Side-chain changes in a minibinder against a DUF4440 domain-containing protein

The surface this binder covers on its target, a DUF4440 domain-containing protein, centres on the end of a helix and the acidic, proline-containing loop that follows it. It continues across neighbouring strands and turns that expose a tryptophan and some arginines. The binder is a helical protein of 89 residues. All structures here are predicted, and the binding outcomes are computed from them rather than measured.

Target sequence: MDGQEDSVRAAIAGEIRLLDREVRSSAVLMDQLMDPEFTEIGASGRLWDRASLVAALSEDPDPSTVPITVSDMEGELLAPGIVHLTYVSDDNGRRARRSSIWRRSEQGWRLYFHQGTLSSH

Starting binder: SPSAEELVKLAEDLFSELFKKYSEGPDESLKEEAKEALKEFVEEIKKDPTAEGLKKYLKEEGVSTEPSDTAETLVRRMVSYIIYYYIIN

Co-folded model of the target and the binder:
Amino acid sequence: MDGQEDSVRAAIAGEIRLLDREVRSSAVLMDQLMDPEFTEIGASGRLWDRASLVAALSEDPDPSTVPITVSDMEGELLAPGIVHLTYVSDDNGRRARRSSIWRRSEQGWRLYFHQGTLSSH
Amino acid sequence: SPSAEELVKLAEDLFSELFKKYSEGPDESLKEEAKEALKEFVEEIKKDPTAEGLKKYLKEEGVSTEPSDTAETLVRRMVSYIIYYYIIN
Repeated sequence: MDGQEDSVRAAIAGEIRLLDREVRSSAVLMDQLMDPEFTEIGASGRLWDRASLVAALSEDPDPSTVPITVSDMEGELLAPGIVHLTYVSDDNGRRARRSSIWRRSEQGWRLYFHQGTLSSH
Repeated sequence: SPSAEELVKLAEDLFSELFKKYSEGPDESLKEEAKEALKEFVEEIKKDPTAEGLKKYLKEEGVSTEPSDTAETLVRRMVSYIIYYYIIN
């Protein structure tokens, strides 16, 4: 019970940090939160790896002033050191269903995989 | 102050550069939406190319502005936002 709650809480905290526009524009902070083997399928369908996503977000940062909001956040410890998160994001009216896998390392919890899917629901 | 024509060229050139940089991906409908969003912005530049008019437009779109922004910086920022919203995110 305690191990799952602590693991899920840590992964959710990390996910929320990655939605902060200042964090997303910082190569240093992004590198600290991302697994060395990180990959993502963006809402546009583009496949990203750690290096390409960090470069894009730091070189061409999002100029939006509207905070990304989160609803329906759920987390589950699938195995020791593996947390699965699902939630809905809203970025200035652009709604997406999101799935993330967080993996524990010696340096803490890091984002291993993320996928966003645009949703009108 | 830049003319409407100069600002449109800036918008189109920067869009083309960023689009080419990031558009290798499978979703053609989002690429088309980005192009339509650019067309809409270009029409607004032609109607009112002043920094004041562009600030109003960007604020309505949820894009940051500063008192010291020039028409050029506002155009660059709006084009970056379109690419981010449809292509990068």

At the start, binder K21 and Y22 on helix 1 meet the target around E59 and D60. Binder loop residues G62 to S64 run alongside target P63 to T65, and helix 4 brings tyrosines up to the acidic loop and to target N92 and R94. Each variant is made from the best design so far, which I call the template, and is compared with it. Changes are always in the binder.

When S64T and N89D are introduced, the predicted complex is about as tight as before. T64 keeps the serine's hydrogen bonds to target P63 and adds packing on target T65. D89 gives up a hydrogen bond to target D91 and gains backbone-mediated bonds and a salt bridge to target R98, but it sits near the like charges of target E40 and D91. Gains and costs may cancel, and the template stays.

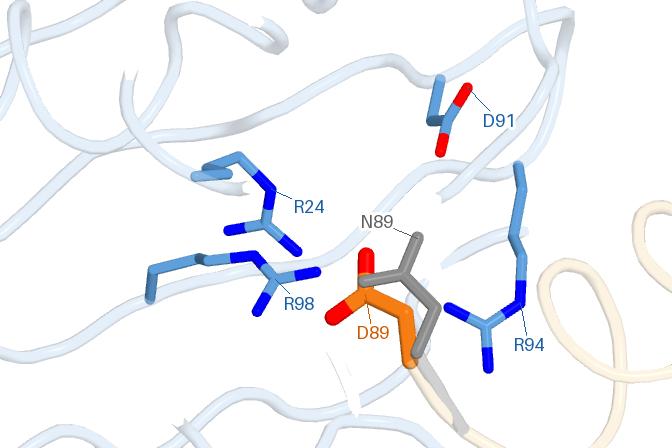
N89D beside target R24, D91, R94 and R98, with the old side chain gray, the new one orange and target residues blue. Dashes in these pictures mark polar contacts in a single prediction; the discussion ignores those that don't recur across predictions.

Judged against the template, Y22I with D27Q gives weaker predicted binding. Y22 lies against target W48, A56 and D60 and hydrogen bonds to D60, while loop residue D27 only grazes target S44. The variant cannot be placed reliably on the target. Losing the tyrosine's ring and hydroxyl is the likelier cause, though the two changes are not separated.

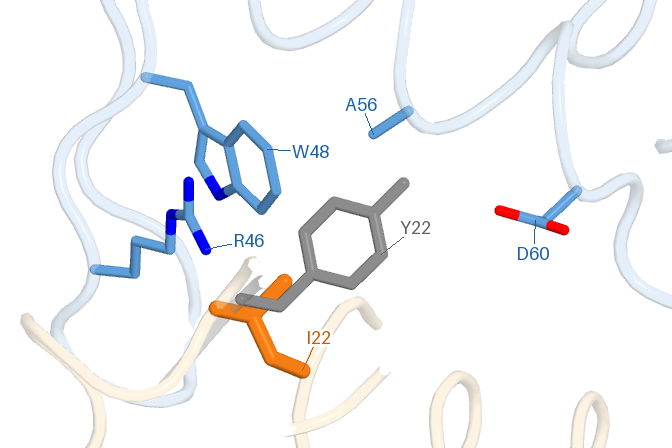
Y22I with target R46, W48, A56 and D60.

With Y81H and Y85W in helix 4, the binder is expected to track the template closely. H81 still touches target P63 and hydrogen bonds to target D62 instead of N92. W85 keeps the contacts with target R94 and spreads onto D91 and N92. Other aromatic rings seem acceptable here, but neither is kept.

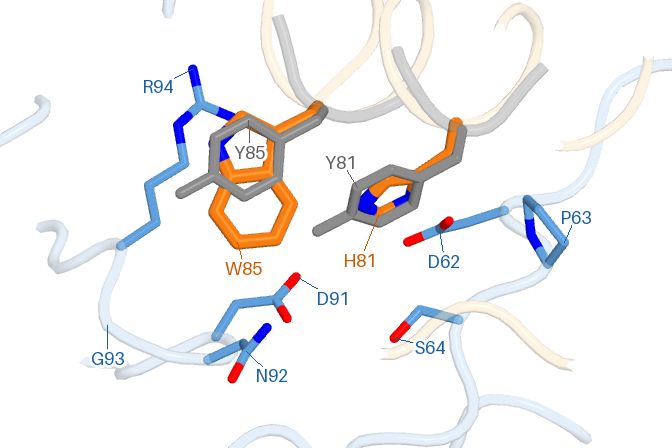
Y81H and Y85W with target D62 to S64 and D91 to R94.

When L18N goes into helix 1, the modelled complex is weaker. The leucine hardly reaches target D60, and the variant has no dependable pose, so direct contacts do not explain the loss. A polar amide may disturb the packing that positions this helix.

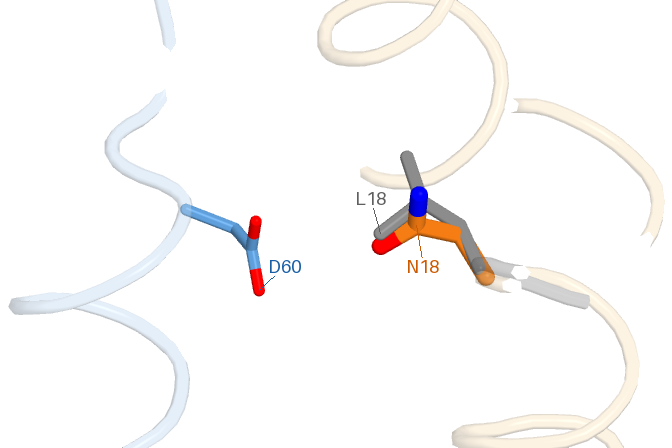
L18N with target D60.

Compared with the template, Y22G with Y85M greatly reduces predicted binding. No trustworthy placement emerges. Glycine removes the side chain resting on target W48, A56 and D60 and tends to loosen helices, while methionine replaces the ring lying on target R94. Either could contribute.

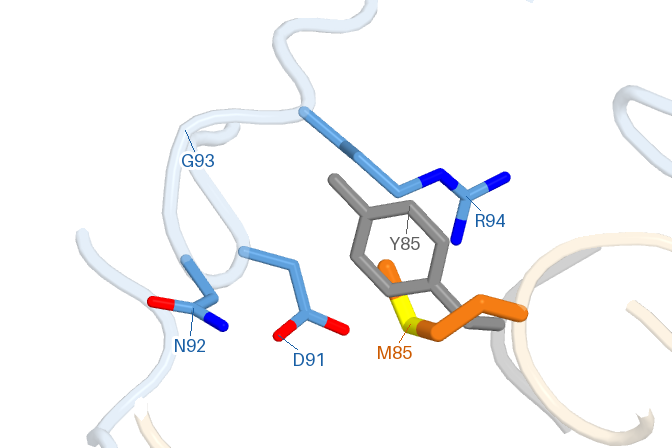
Y85M with target D91, N92, G93 and R94.

Carrying Y22R alone, the binder is predicted to fall far short of the template. Arginine might look like a good partner for target E59 and D60, yet the model finds no convincing bound arrangement. This single change suggests that the site needs the tyrosine's flat ring against target W48 and A56, and that charge cannot substitute for it.

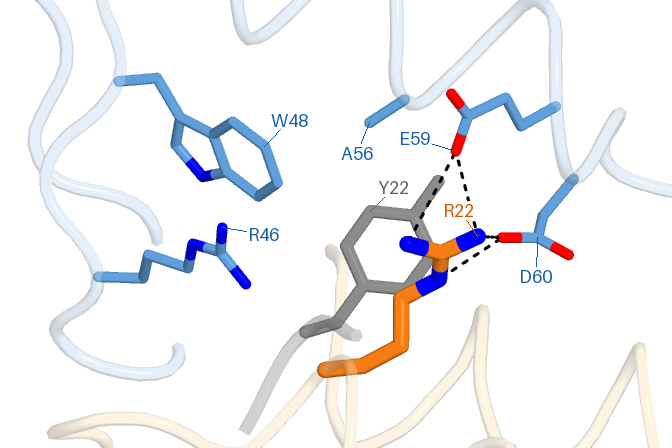
Y22R with target R46, W48, A56, E59 and D60.

When K21N and Y81L are made together, the computed complex is much weaker. Asparagine cannot reproduce the lysine's salt bridges to target E59 and D60. Leucine lacks both the ring that covers target P63 and S64 and the hydroxyl that bonds to target N92. The new pose is uncertain, and the loss cannot be divided between the changes.

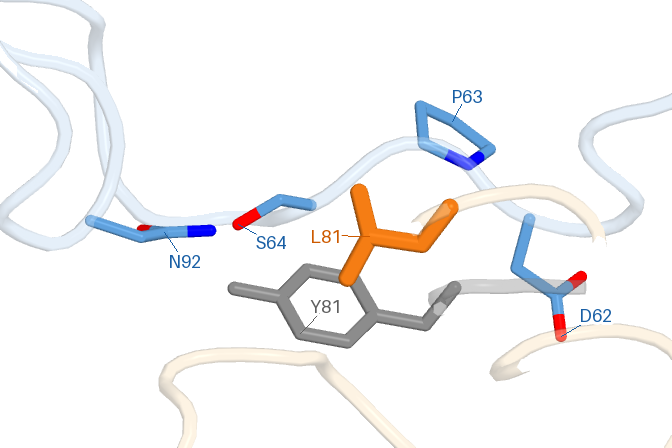
Y81L with target D62, P63, S64 and N92.

Judged against the template, S80I confers a large gain in predicted binding. This helix 4 serine has no consistent contact with the target, whereas isoleucine reaches target P63. A branched hydrocarbon suits a proline ring, and it may also steady the helix better than serine does. This variant becomes the template.

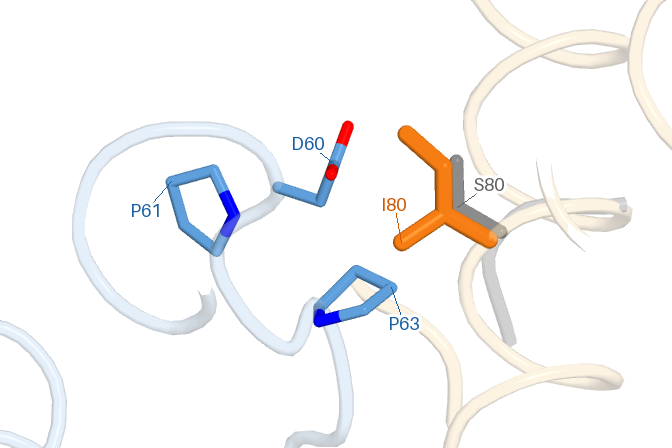
S80I with target D60, P61 and P63.

As long as K21I and G25N are included, the binder is expected to trail the template by a wide margin. The charge that pairs with target E59 and D60 disappears, and no reliable pose remains. G25 only skims target G45 and R46, but a loop glycine may allow a backbone shape that matters, so the lysine cannot take all the blame.

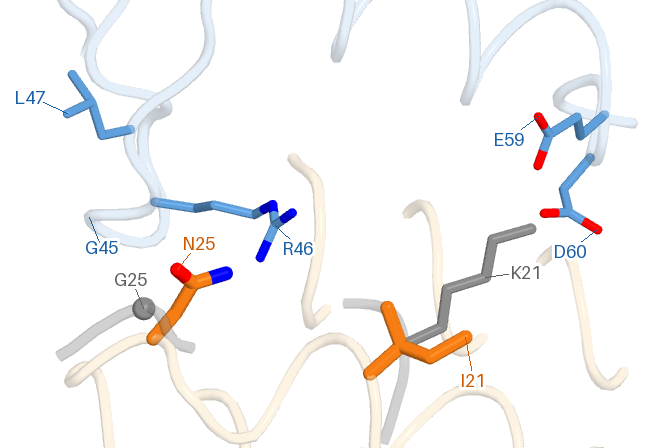
K21I and G25N, laid onto the earlier design's pose, with target G45, R46, L47, E59 and D60.

When Y86F is introduced in helix 4, predicted binding is essentially unchanged. Both rings make only glancing contact with target S44 and R94, so the hydroxyl appears to do little. The template keeps its tyrosine.

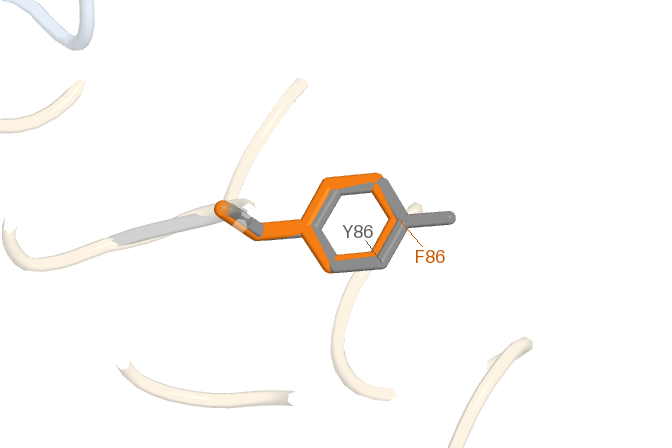
Y86F, with no target residue near enough to be drawn.

Relative to the template, P26A with Y84N improves predicted binding. Loop position 26 remains at the fringe of target S44 and R46. On helix 4, Y84 covers target L57 and D60 to D62 and bonds to the backbone of A56 and D60. The smaller N84 retains just the bond to target D60 and the contact with D62. Meanwhile binder N89 gains a hydrogen bond to target D62 and loses its backbone bond to target S44, and binder I80 leaves target P63. A small polar residue may fit the acidic loop better, though the contacts do not clearly explain the gain. Both changes are carried forward.

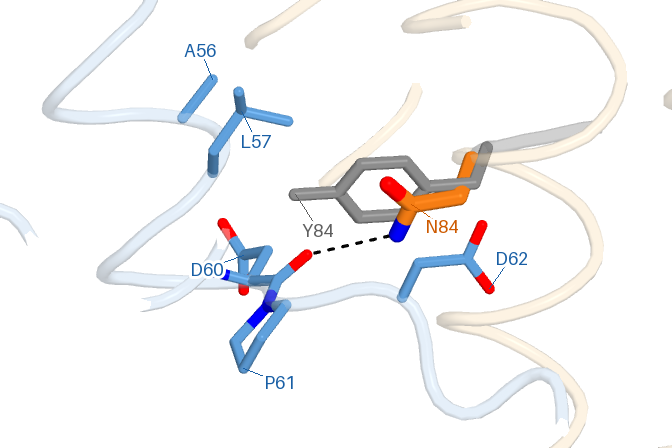
Y84N with target A56, L57, D60, P61 and D62.

With D27E included, the binder is predicted to match the template. This loop position now bonds to target S44 from backbone to backbone, which glutamate does as well as aspartate. That probably makes the extra length irrelevant, and D27 stays.

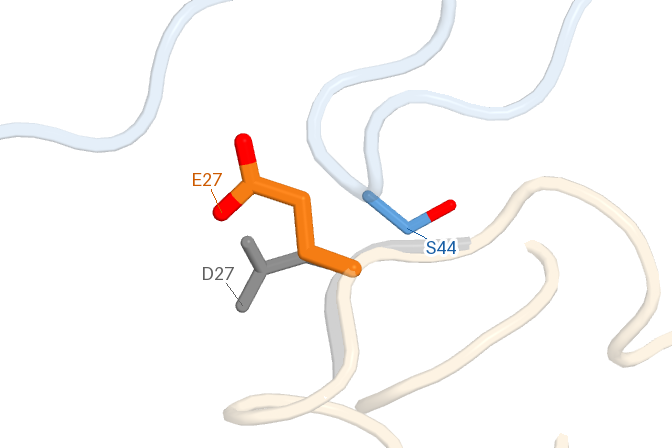
D27E with target S44.

When L30I and Y85R are introduced, the modelled complex is tighter. On helix 2, I30 sits against target S44 and L118 just as leucine does. R85 preserves the tyrosine's packing on target R94 and its bond to the backbone of target N92, and adds a bond to the backbone of target D91 and one from its own backbone to R94. A long hydrogen bond donor plausibly suits this turn, but neither change is tested alone. Both enter the template.

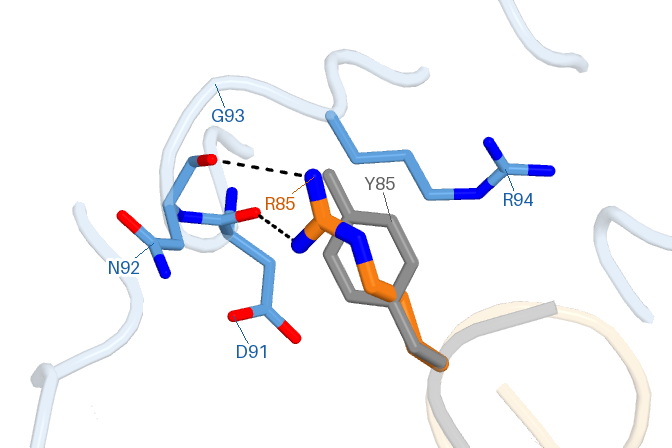
Y85R with target D91, N92, G93 and R94.

Judged against the template, S64M makes no real difference to predicted binding. Methionine loses the hydroxyl's bond to target P63, while the bond between the two backbones survives. As with threonine earlier, the main chain seems to be what counts at this loop position. The serine stays.

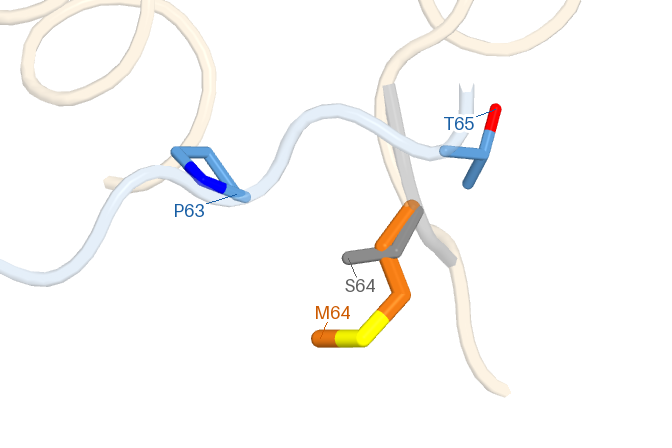
S64M with target P63 and T65.

Given V63Q and Y86Q, the binder is expected to bind far less well than the template. In the loop, Q63 abandons the valine's contact with target P63 for packing and a hydrogen bond at target S64. Q86 no longer lies against target R94 and holds it only through a backbone bond. Binder K21 and Y22 also lose their hold on target D60, with Y22 shifting to target E59, while binder R77 pairs with target D62. The interface appears to slip, and the new polar contacts do not seem to compensate.

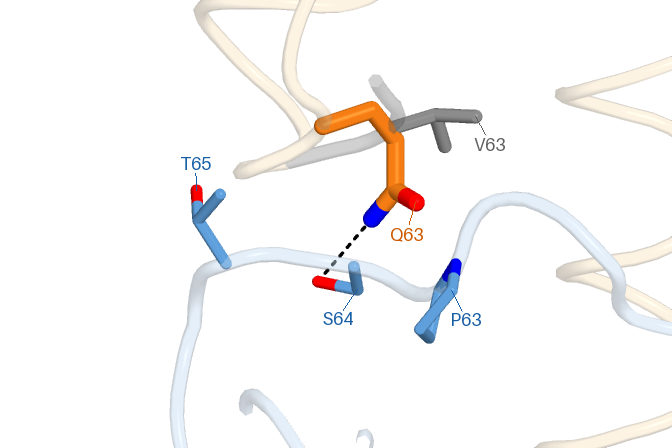
V63Q with target P63, S64 and T65.

When I80T is made, the computed complex is about as tight as the template's. By now I80 rests on target D60, and threonine does the same. Both branch at the beta carbon, unlike the original serine, so shape may matter more than hydrophobicity in this setting. The template keeps I80.

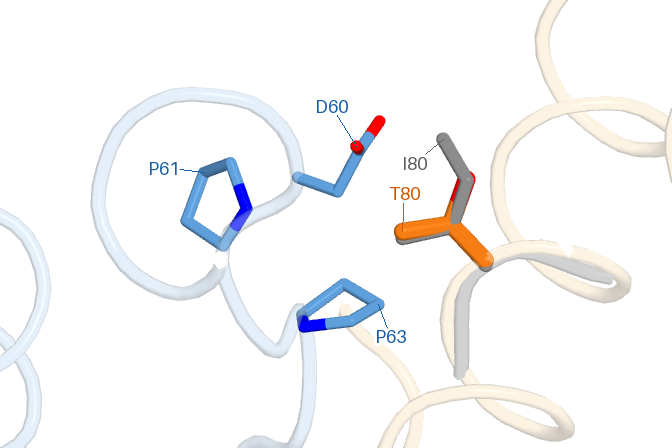
I80T with target D60, P61 and P63.

Set against the template, A26Y with V63T sharply lowers predicted binding. Y26 merely brushes target S44 and loses the alanine's faint contact with target R46, while T63 still meets target P63. Binder Y81 loses its hydrogen bond to target N92, and the backbone of binder G62 gains one to target S64. These modest shifts do not account for so large a drop. A hydroxyl against the proline, or a bulky ring straining its loop, could be responsible.

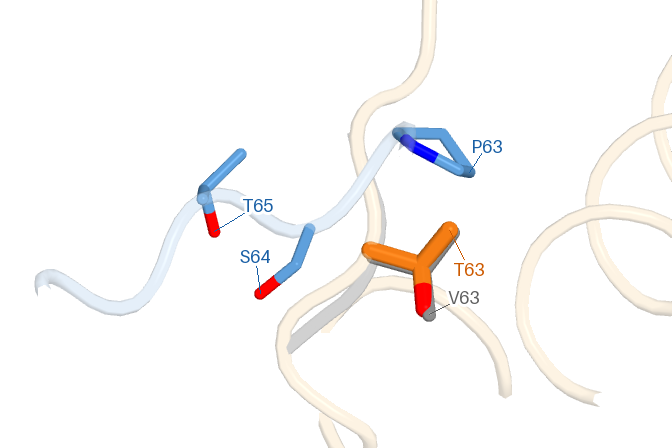
V63T with target P63, S64 and T65.

As long as D27S and N84Y are present, the binder is predicted to underperform the template. S27 keeps the backbone bond to target S44. The restored Y84 again covers target L57 and D60 to D62, but binder I80 moves from target D60 to P63, and binder I88 loses target A56. Together with the earlier Y84N variant, this points toward asparagine at 84, although both comparisons include a second change.

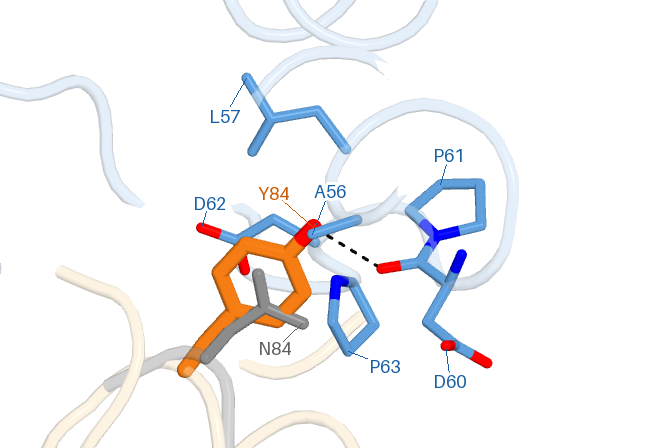
N84Y with target A56, L57 and D60 to P63.

The best design overall carries P26A, L30I, S80I, Y84N and Y85R. Its predicted binding is far better than that of the start, and its interface is modelled with confidence.

Final binder: SPSAEELVKLAEDLFSELFKKYSEGADESIKEEAKEALKEFVEEIKKDPTAEGLKKYLKEEGVSTEPSDTAETLVRRMVIYIINRYIIN

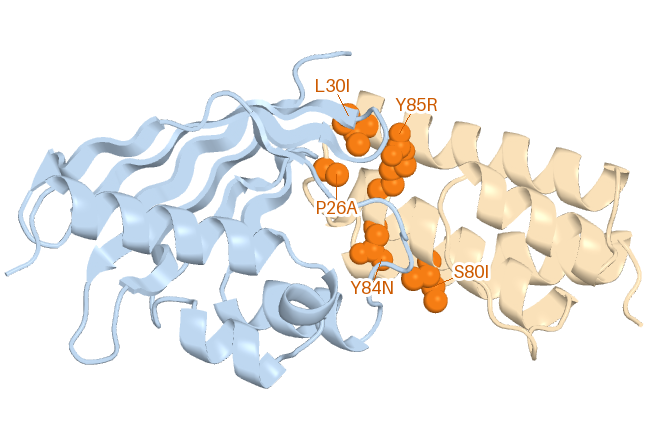
The whole final complex, with the target pale blue, the binder pale orange and side chains that differ from the start as orange spheres.

For this target, the predictions favor an anchor on binder helix 1: a lysine at 21 to pair with target E59 and D60, and a tyrosine at 22 to lie across target W48, A56 and D60. The tyrosine has the firmer evidence, because it is also replaced on its own. Beside target P63 they favor a small nonpolar residue such as valine at binder position 63, while binder positions 27 and 64 seem to work through their backbones and tolerate substitution.

On helix 4, the clearest preference is for a beta-branched side chain at 80. Paired changes also suggest an aromatic hydrogen bond donor at 81, a compact amide at 84 facing the acidic loop, and arginine at 85 for the turn at target D91 and N92. A ring at binder position 86, near target R94, appears acceptable with or without its hydroxyl.

The predictions argue against removing the binder's charge at 21 or ring at 22, and against the polar replacements tried at 18, 63 and 86. They also caution against adding bulk just to touch more of the target, since the designs with tyrosine at 84 rank below their asparagine counterparts.